Client: The target is the META domain-containing protein from Shewanella sairae.

Target sequence: MKKLMLASTILLLSGCQSLSSENLETAIIGDWQIESVMGTPVVDSPASLKFDVDGRVAGNNSCNNFFGQYGVEGNDIKLTAKGSTRMMCPESLMRQANSIDRAIPLIALGETNMGQLELLDVTGKTVFVLNKL

Starting binder: SKEEEKLEKYIKLYEELIEKIKDEELKKEILENYELLLKSADKSAFIFEVFYKQQKEYYEKKEQ

The predicted pose of the binder on its target:
């Protein structure tokens, strides 16, 4: 019992300290590869988000490039897509692109941890997992 | 300014890419995407750089 309690305490301390160390507004700047969308792995595509210092965001949804604007307040984040290319891709990439496009307006919260960015909906459910490029 | 110079650089690179494309269908596709970007109210070096680099990679893969 006492040995099990010590192990649990150590795990909690390590996790909490790592997750809360960075300011989202500054840590989000740069290029991020999309690893998953709504819990589904992103495969065989250059899907990405790129955040600029002046509130501009650009990305790739697996098929098309898009651009827009984003805002950050504490851990709150909102993306607004403004325009996109209109290319046709194989069906599997088009389905993945549709999943990414539909997920972007759900983004409400963000967290960073040592080169990983997690974007969450208003309920705290994971929408995107991204890795720093 | 550095921002204007960077924007002009990527506009020039994008147009040079389009001009050298021999495949008429690919050229039309990339040109149409460029024209959408030109019509945007938010013309920035950041957006033009991102779009140019991806369209250049797309063109290069199609040539292989």
């Amino acid at each position: 019992m006492k040995k099990l309690m010590l192990a649990s305490t150590i795990l909690l301390l390590s996790g909490c300290q790592s997750l809360s160390s960075e300011n989202l507004e500054t840590a989000i700047i740069g290029d991020w590869q999309i690893e998953s969308v709504m819990g589904t792995p992103v495969v065989d595509s250059p899907a990405s988000l790129k955040f600029d210092v002046d509130g501009r965001v650009a990305g790739n949804n697996s098929c098309n490039n898009f651009f827009g604007q984003y805002g950050v307040e504490g851990n709150d984040i909102k993306l607004t897509a403004k325009g996109s290319t209109r290319m046709m891709c194989p069906e599997s990439l088009m389905r993945q692109a549709n999943s990414i496009d539909r997920a972007i307006p759900l983004i409400a919260l963000g967290e960073t941890n040592m080169g990983q960015l997690e974007l969450l909906d208003v309920t705290g459910k994971t929408v995107f997992v991204l890795n720093k490029l | 300014s550095k921002e204007e110079e960077k924007l002009e650089k990527y506009i020039k690179l994008y147009e040079e890419l389009i001009e050298k494309i021999k495949d008429e269908e690919l050229k039309k596709e990339i040109l149409e995407n460029y024209e959408l970007l030109l019509k945007s109210a938010d013309k920035s070096a950041f957006i033009f750089e991102v779009f140019y680099k991806q369209q250049k990679e797309y063109y290069e893969k199609k040539e292989q």

Consultant: All structures and binding effects here are computational inferences, not observations.

Client: Does binding go down after the binder edits L36K and Q54M?

Consultant: Yes, it is predicted to drop. L36, in helix 2, grazes target S84 and R86, while Q54, in helix 3, rests against target N65. Methionine lacks an amide to pair with that asparagine, but the mutant cannot be placed reliably, so the cause is uncertain.

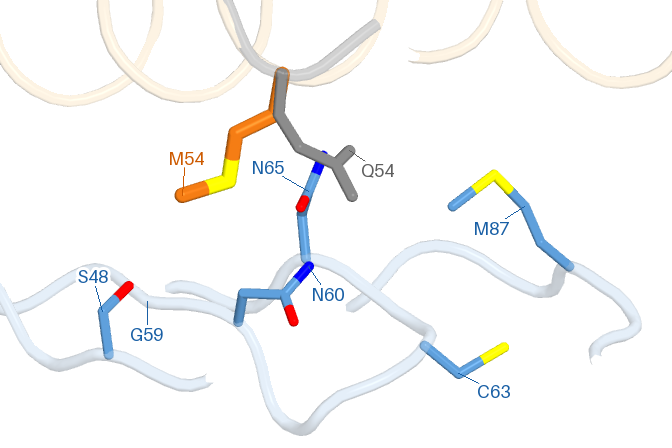
Q54M near target N60 and N65, with the old side chain gray, the new one orange and target residues blue. Throughout, dashed lines are the polar contacts of just the one model drawn; the text counts only contacts that most of the models share.

Client: Do L37V and F46L undermine what the current lead does well?

Consultant: Yes, the prediction is weaker binding. L37 touches target F67, and F46, in helix 3, spreads across target K50, D52, R56, V57 and A58. Smaller side chains may cover less of these surfaces, though no trustworthy complex emerges to show it.

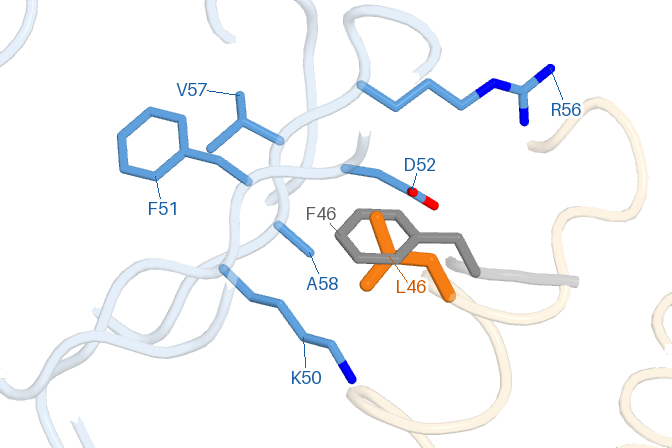
F46L beside target K50, D52, R56 and A58.

Client: How would you classify S40E with K61L?

Consultant: Affinity-enhancing in the model, so this becomes the current lead. S40, in helix 2, only brushes target F67, whereas the longer glutamate lies against it, perhaps using its carbon stem. L36 also settles onto target F67 and S84. Position 61 has no lasting contact before or after, but the edits cannot be credited separately.

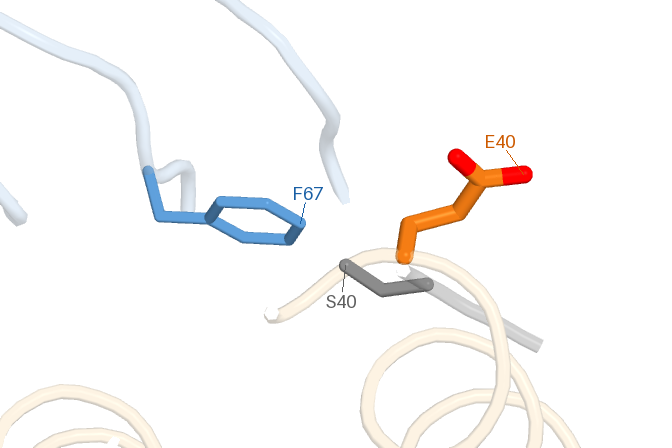
S40E beside target F67.

Client: If built, would a mutant with N33D, L36I and Q55H beat the current lead?

Consultant: Probably not; it is expected to fall far short. N33 sits against target T85, L36 against F67 and S84, and Q55 just reaches M87. Added charge or altered branching could disturb helix 2's fit, but the new arrangement is too uncertain to tell.

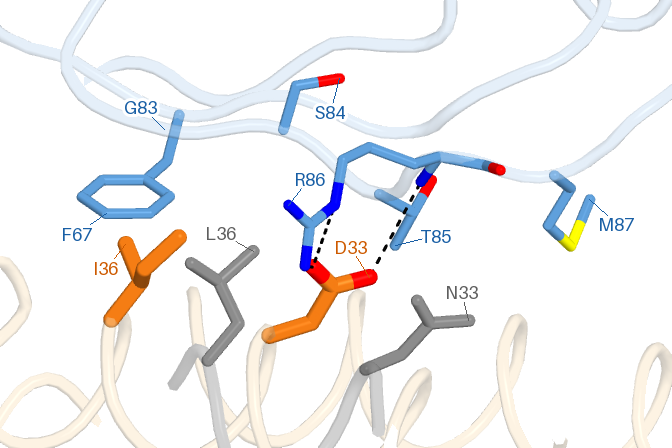
L36I and N33D near target F67 and G83 through M87.

Client: Which way do Q55N and Y58K push binding?

Consultant: Downward, by prediction. N55 skims target N65 and M87. Lysine at 58, in helix 3, still meets target M87, but may suit that greasy side chain less than a ring does. E40 also loses target F67.

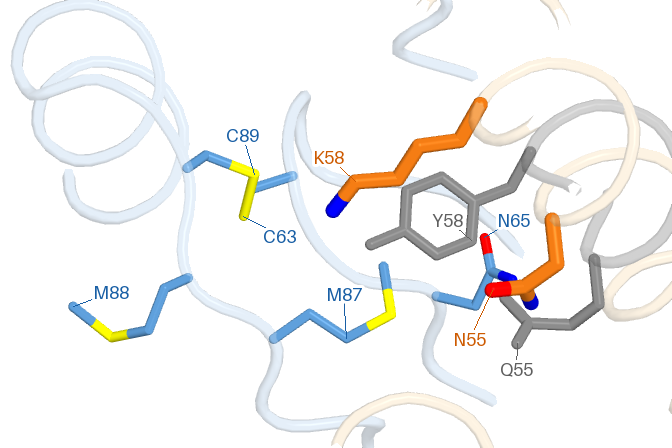
Y58K and Q55N near target N65, M87 and C89.

Client: Does binding fall with E29Q, Q54N and E57K?

Consultant: No, computed binding rises, and all three carry forward. Where E29 grazed target M87, Q29 nestles against M87 and M88 and hydrogen-bonds to the M88 backbone. Glutamine's amide can donate such a bond, unlike charged glutamate. N54 keeps the hydrogen bond to target N65, adds one to S48 and touches N60, while K57 newly reaches target P46. Together these apparently outweigh lost contacts at binder L36 and L37.

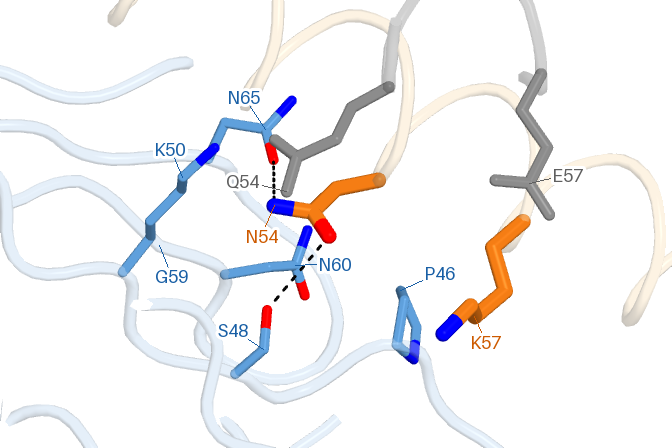
Q54N and E57K near target P46, S48, N60 and N65.

Client: Do A41D and N54I undercut the current lead?

Consultant: Yes, severely, in the prediction. A41 touches target F67, but aspartate does not. Isoleucine at 54 fits against target G59, N60 and N65 yet cannot replace asparagine's hydrogen bonds, suggesting that filling this polar site is not enough. Y58 also loses target C89 and L93.

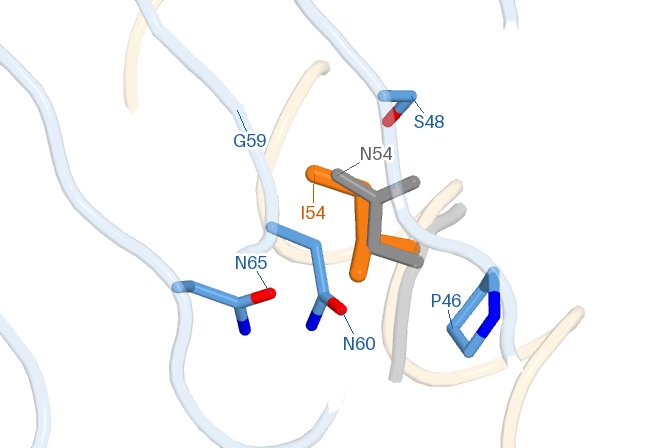
N54I among target S48, G59, N60 and N65.

Client: Is Q55G with Y58F enhancing, reducing or neutral?

Consultant: Strongly affinity-reducing, as modelled. In the current lead, Y58 touches target P46, M87, C89 and L93, while Q55 only skims N65 and M87. Removing the hydroxyl could matter, or glycine could loosen helix 3. With no dependable placement, the explanation stays open.

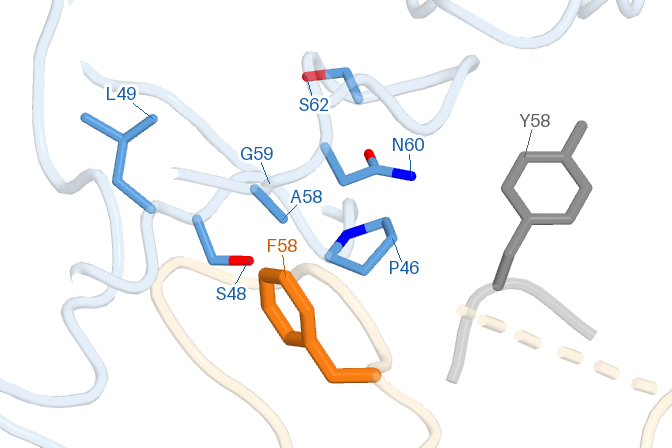
Y58F laid onto the earlier design's pose, near target P46, N60 and S62.

Client: Would K57E with L61E outperform the current lead?

Consultant: Probably not; predicted binding is much weaker. K57 rests on target P46, and L61 now rests on S45. Neither glutamate holds a contact, possibly because this loop includes the acidic target D44. Binder E49 also loses its salt bridge to target K50.

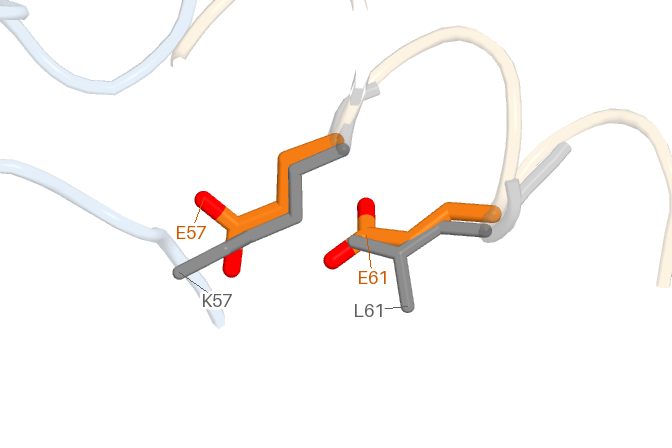
L61E and K57E, with the old binder laid onto the new pose and no target residue close enough to draw.

Client: In which direction do Y58I and L61N move binding?

Consultant: Sharply downward in the model. Isoleucine keeps target P46 but gives up M87, C89 and L93, and N61 leaves target S45. Tyrosine's reach seems useful for spanning these residues.

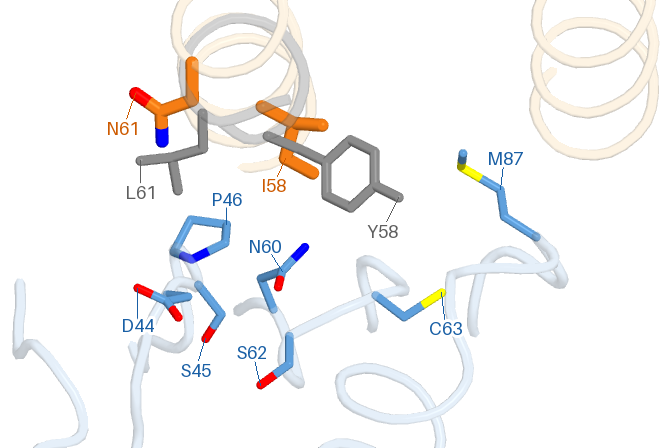
Y58I and L61N near target S45, P46 and M87.

Client: Is binding lower after Q55N and L61I?

Consultant: Yes, it is predicted to be far lower. Q55 barely reaches target N65 and M87, and L61 meets S45, so those contacts hardly explain the drop. Both replacements favor helices less, which might matter, but the mutant's position is unresolved.

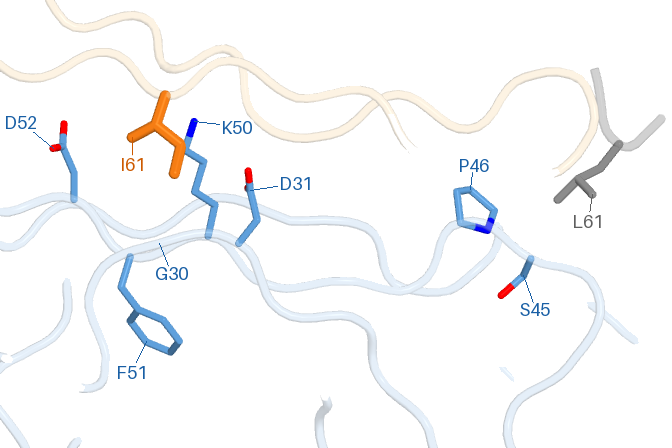
L61I laid onto the earlier design's pose, near target S45 and P46.

Client: Do I11K and L36F undermine the current lead?

Consultant: No, they build on it with a large predicted gain, and both are kept. L36 only grazes target R86, whereas phenylalanine covers F67, G83, S84 and T85, and E40 regains F67. Binder N33 loses its hydrogen bond to target R86, and N54 its bond to N65. Position 11, in helix 1, has no stable target contact either way, so the broad ring is the likelier cause, though it is not isolated.

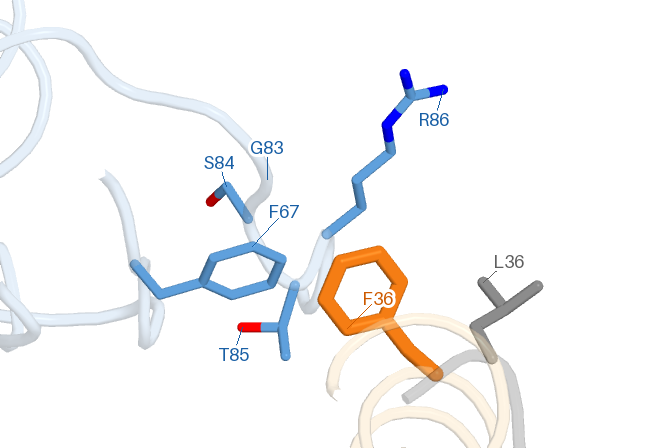
L36F beside target F67, G83, S84 and T85.

Client: How do you classify E40M, E49W and L61D together?

Consultant: Markedly affinity-reducing, by prediction. M40 barely meets target F67, tryptophan at 49 cannot keep the salt bridge to target K50, and D61 leaves S45. F36 also slips off target S84 and T85. Losses in both helices probably add up.

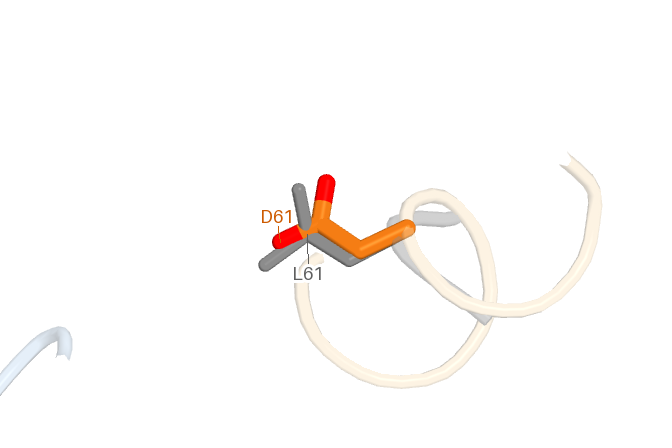
L61D, with the old binder laid onto the new pose and no target residue within drawing range.

Client: Would N33R, F36L and E49P make a stronger binder than the current lead?

Consultant: Probably not; the model puts it far behind, without a credible complex. Arginine crowds in where N33 meets target T85 and M87, and leucine removes the ring beside target F67. Proline forfeits the charge pairing with target K50 and may kink helix 3. Any of these could contribute.

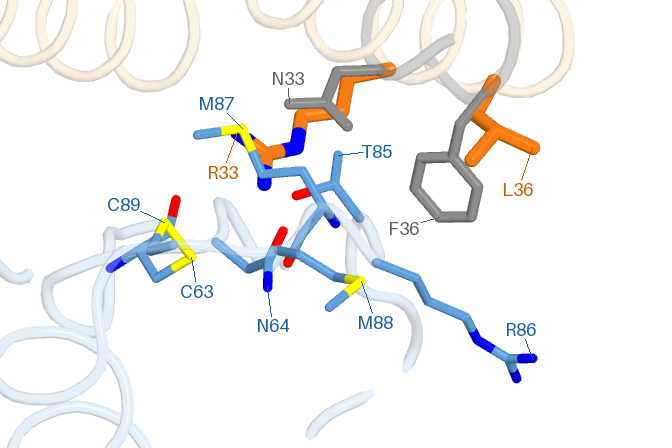
N33R and F36L laid onto the earlier design's pose, near target T85, R86 and M87.

Client: Where do F51Y and K57I take binding?

Consultant: Steeply downward, as computed. Binder F51 lies against target N65, F66, F67 and T85, with a backbone hydrogen bond to N65. Tyrosine loses that bond and F67, perhaps because its hydroxyl is hard to accommodate. I57 still touches target P46, though losing the charge could also matter.

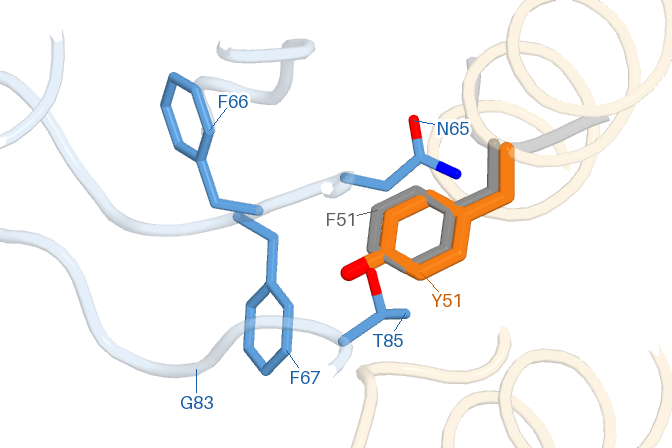
F51Y among target N65, F66, F67 and T85.

Client: Does binding decline with Q29I and V50D?

Consultant: Yes, a large decline is predicted. Isoleucine cannot make Q29's hydrogen bond to target M88. Binder V50 tucks against target K50 and A58, where burying aspartate could be costly despite the nearby lysine. The mutant has no reliable placement to confirm either idea.

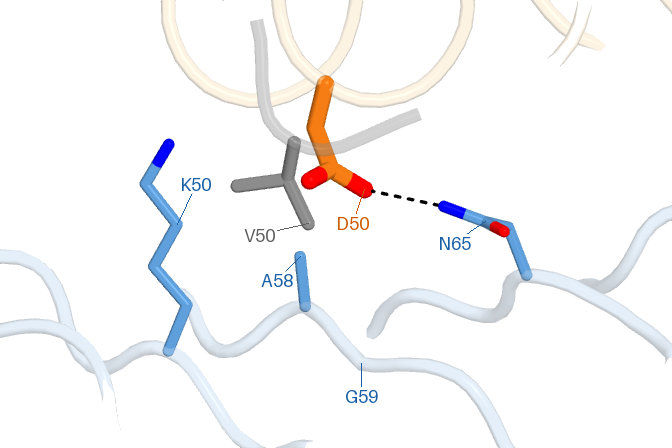
V50D near target K50 and A58.

Client: Do F36Y, E40L and Q55A erode the current lead's strengths?

Consultant: Yes, predicted binding weakens. Y36 keeps target F67 and S84 and hydrogen-bonds to the S84 backbone, but loses G83 and T85. L40 still meets target F67, and A55 only brushes N65. The new bond may not repay the reduced coverage, though the other edits could share the blame.

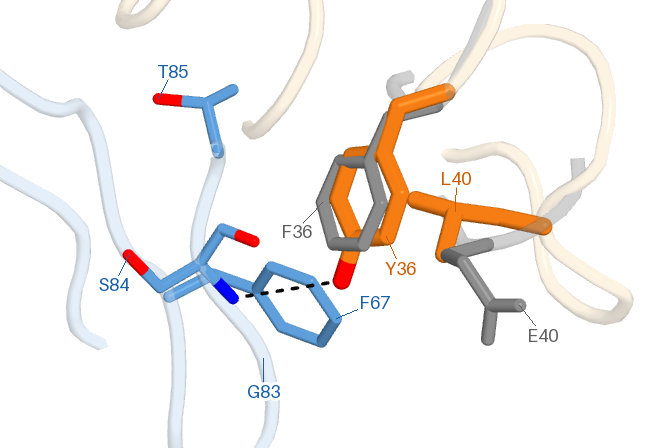
F36Y and E40L beside target F67 and S84.

Client: Which design comes out best?

Consultant: The one carrying I11K, E29Q, L36F, S40E, Q54N, E57K and K61L. Its interface is modelled with confidence, and it is predicted to bind far better than the start.

Final binder: SKEEEKLEKYKKLYEELIEKIKDEELKKQILENYEFLLKEADKSAFIFEVFYKNQKKYYELKEQ

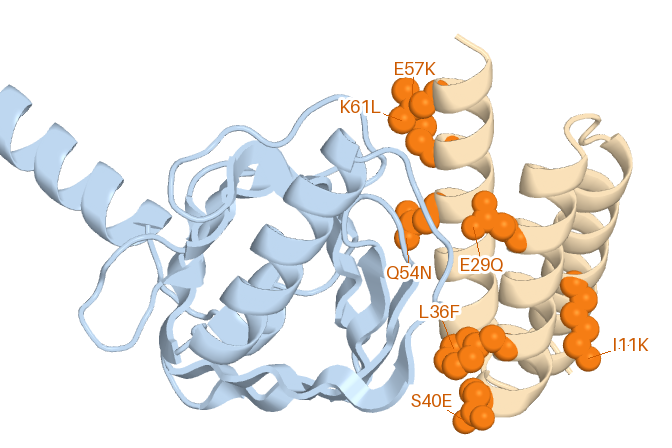
The whole final complex, with the target pale blue, the binder pale orange and side chains that differ from the start as orange spheres.

Client: What does this target want from a binder?

Consultant: The predictions favor broad aromatic contacts from helices 2 and 3. Binder F36 and F51 meet target F67 and T85, F46 covers the surface around target R56 and A58, and Y58 spans target P46, M87, C89 and L93. Aliphatic I47 and V50 fill in against target F67 and A58, respectively.

Around these, the models favor amides at binder 29 and 54 for hydrogen bonds to target M88 and S48, N33 against target T85, and glutamate at 49 to pair with target K50. Binder S44 hydrogen-bonds to target R56, while E40, K57 and L61 reach target F67, P46 and S45.

They disfavor shrinking the rings, adding hydroxyls at 36 or 51, making 29 or 54 hydrophobic, and placing acids at 33, 41, 50, 57 or 61. Every mutant combines edits, so each single-position preference remains an inference.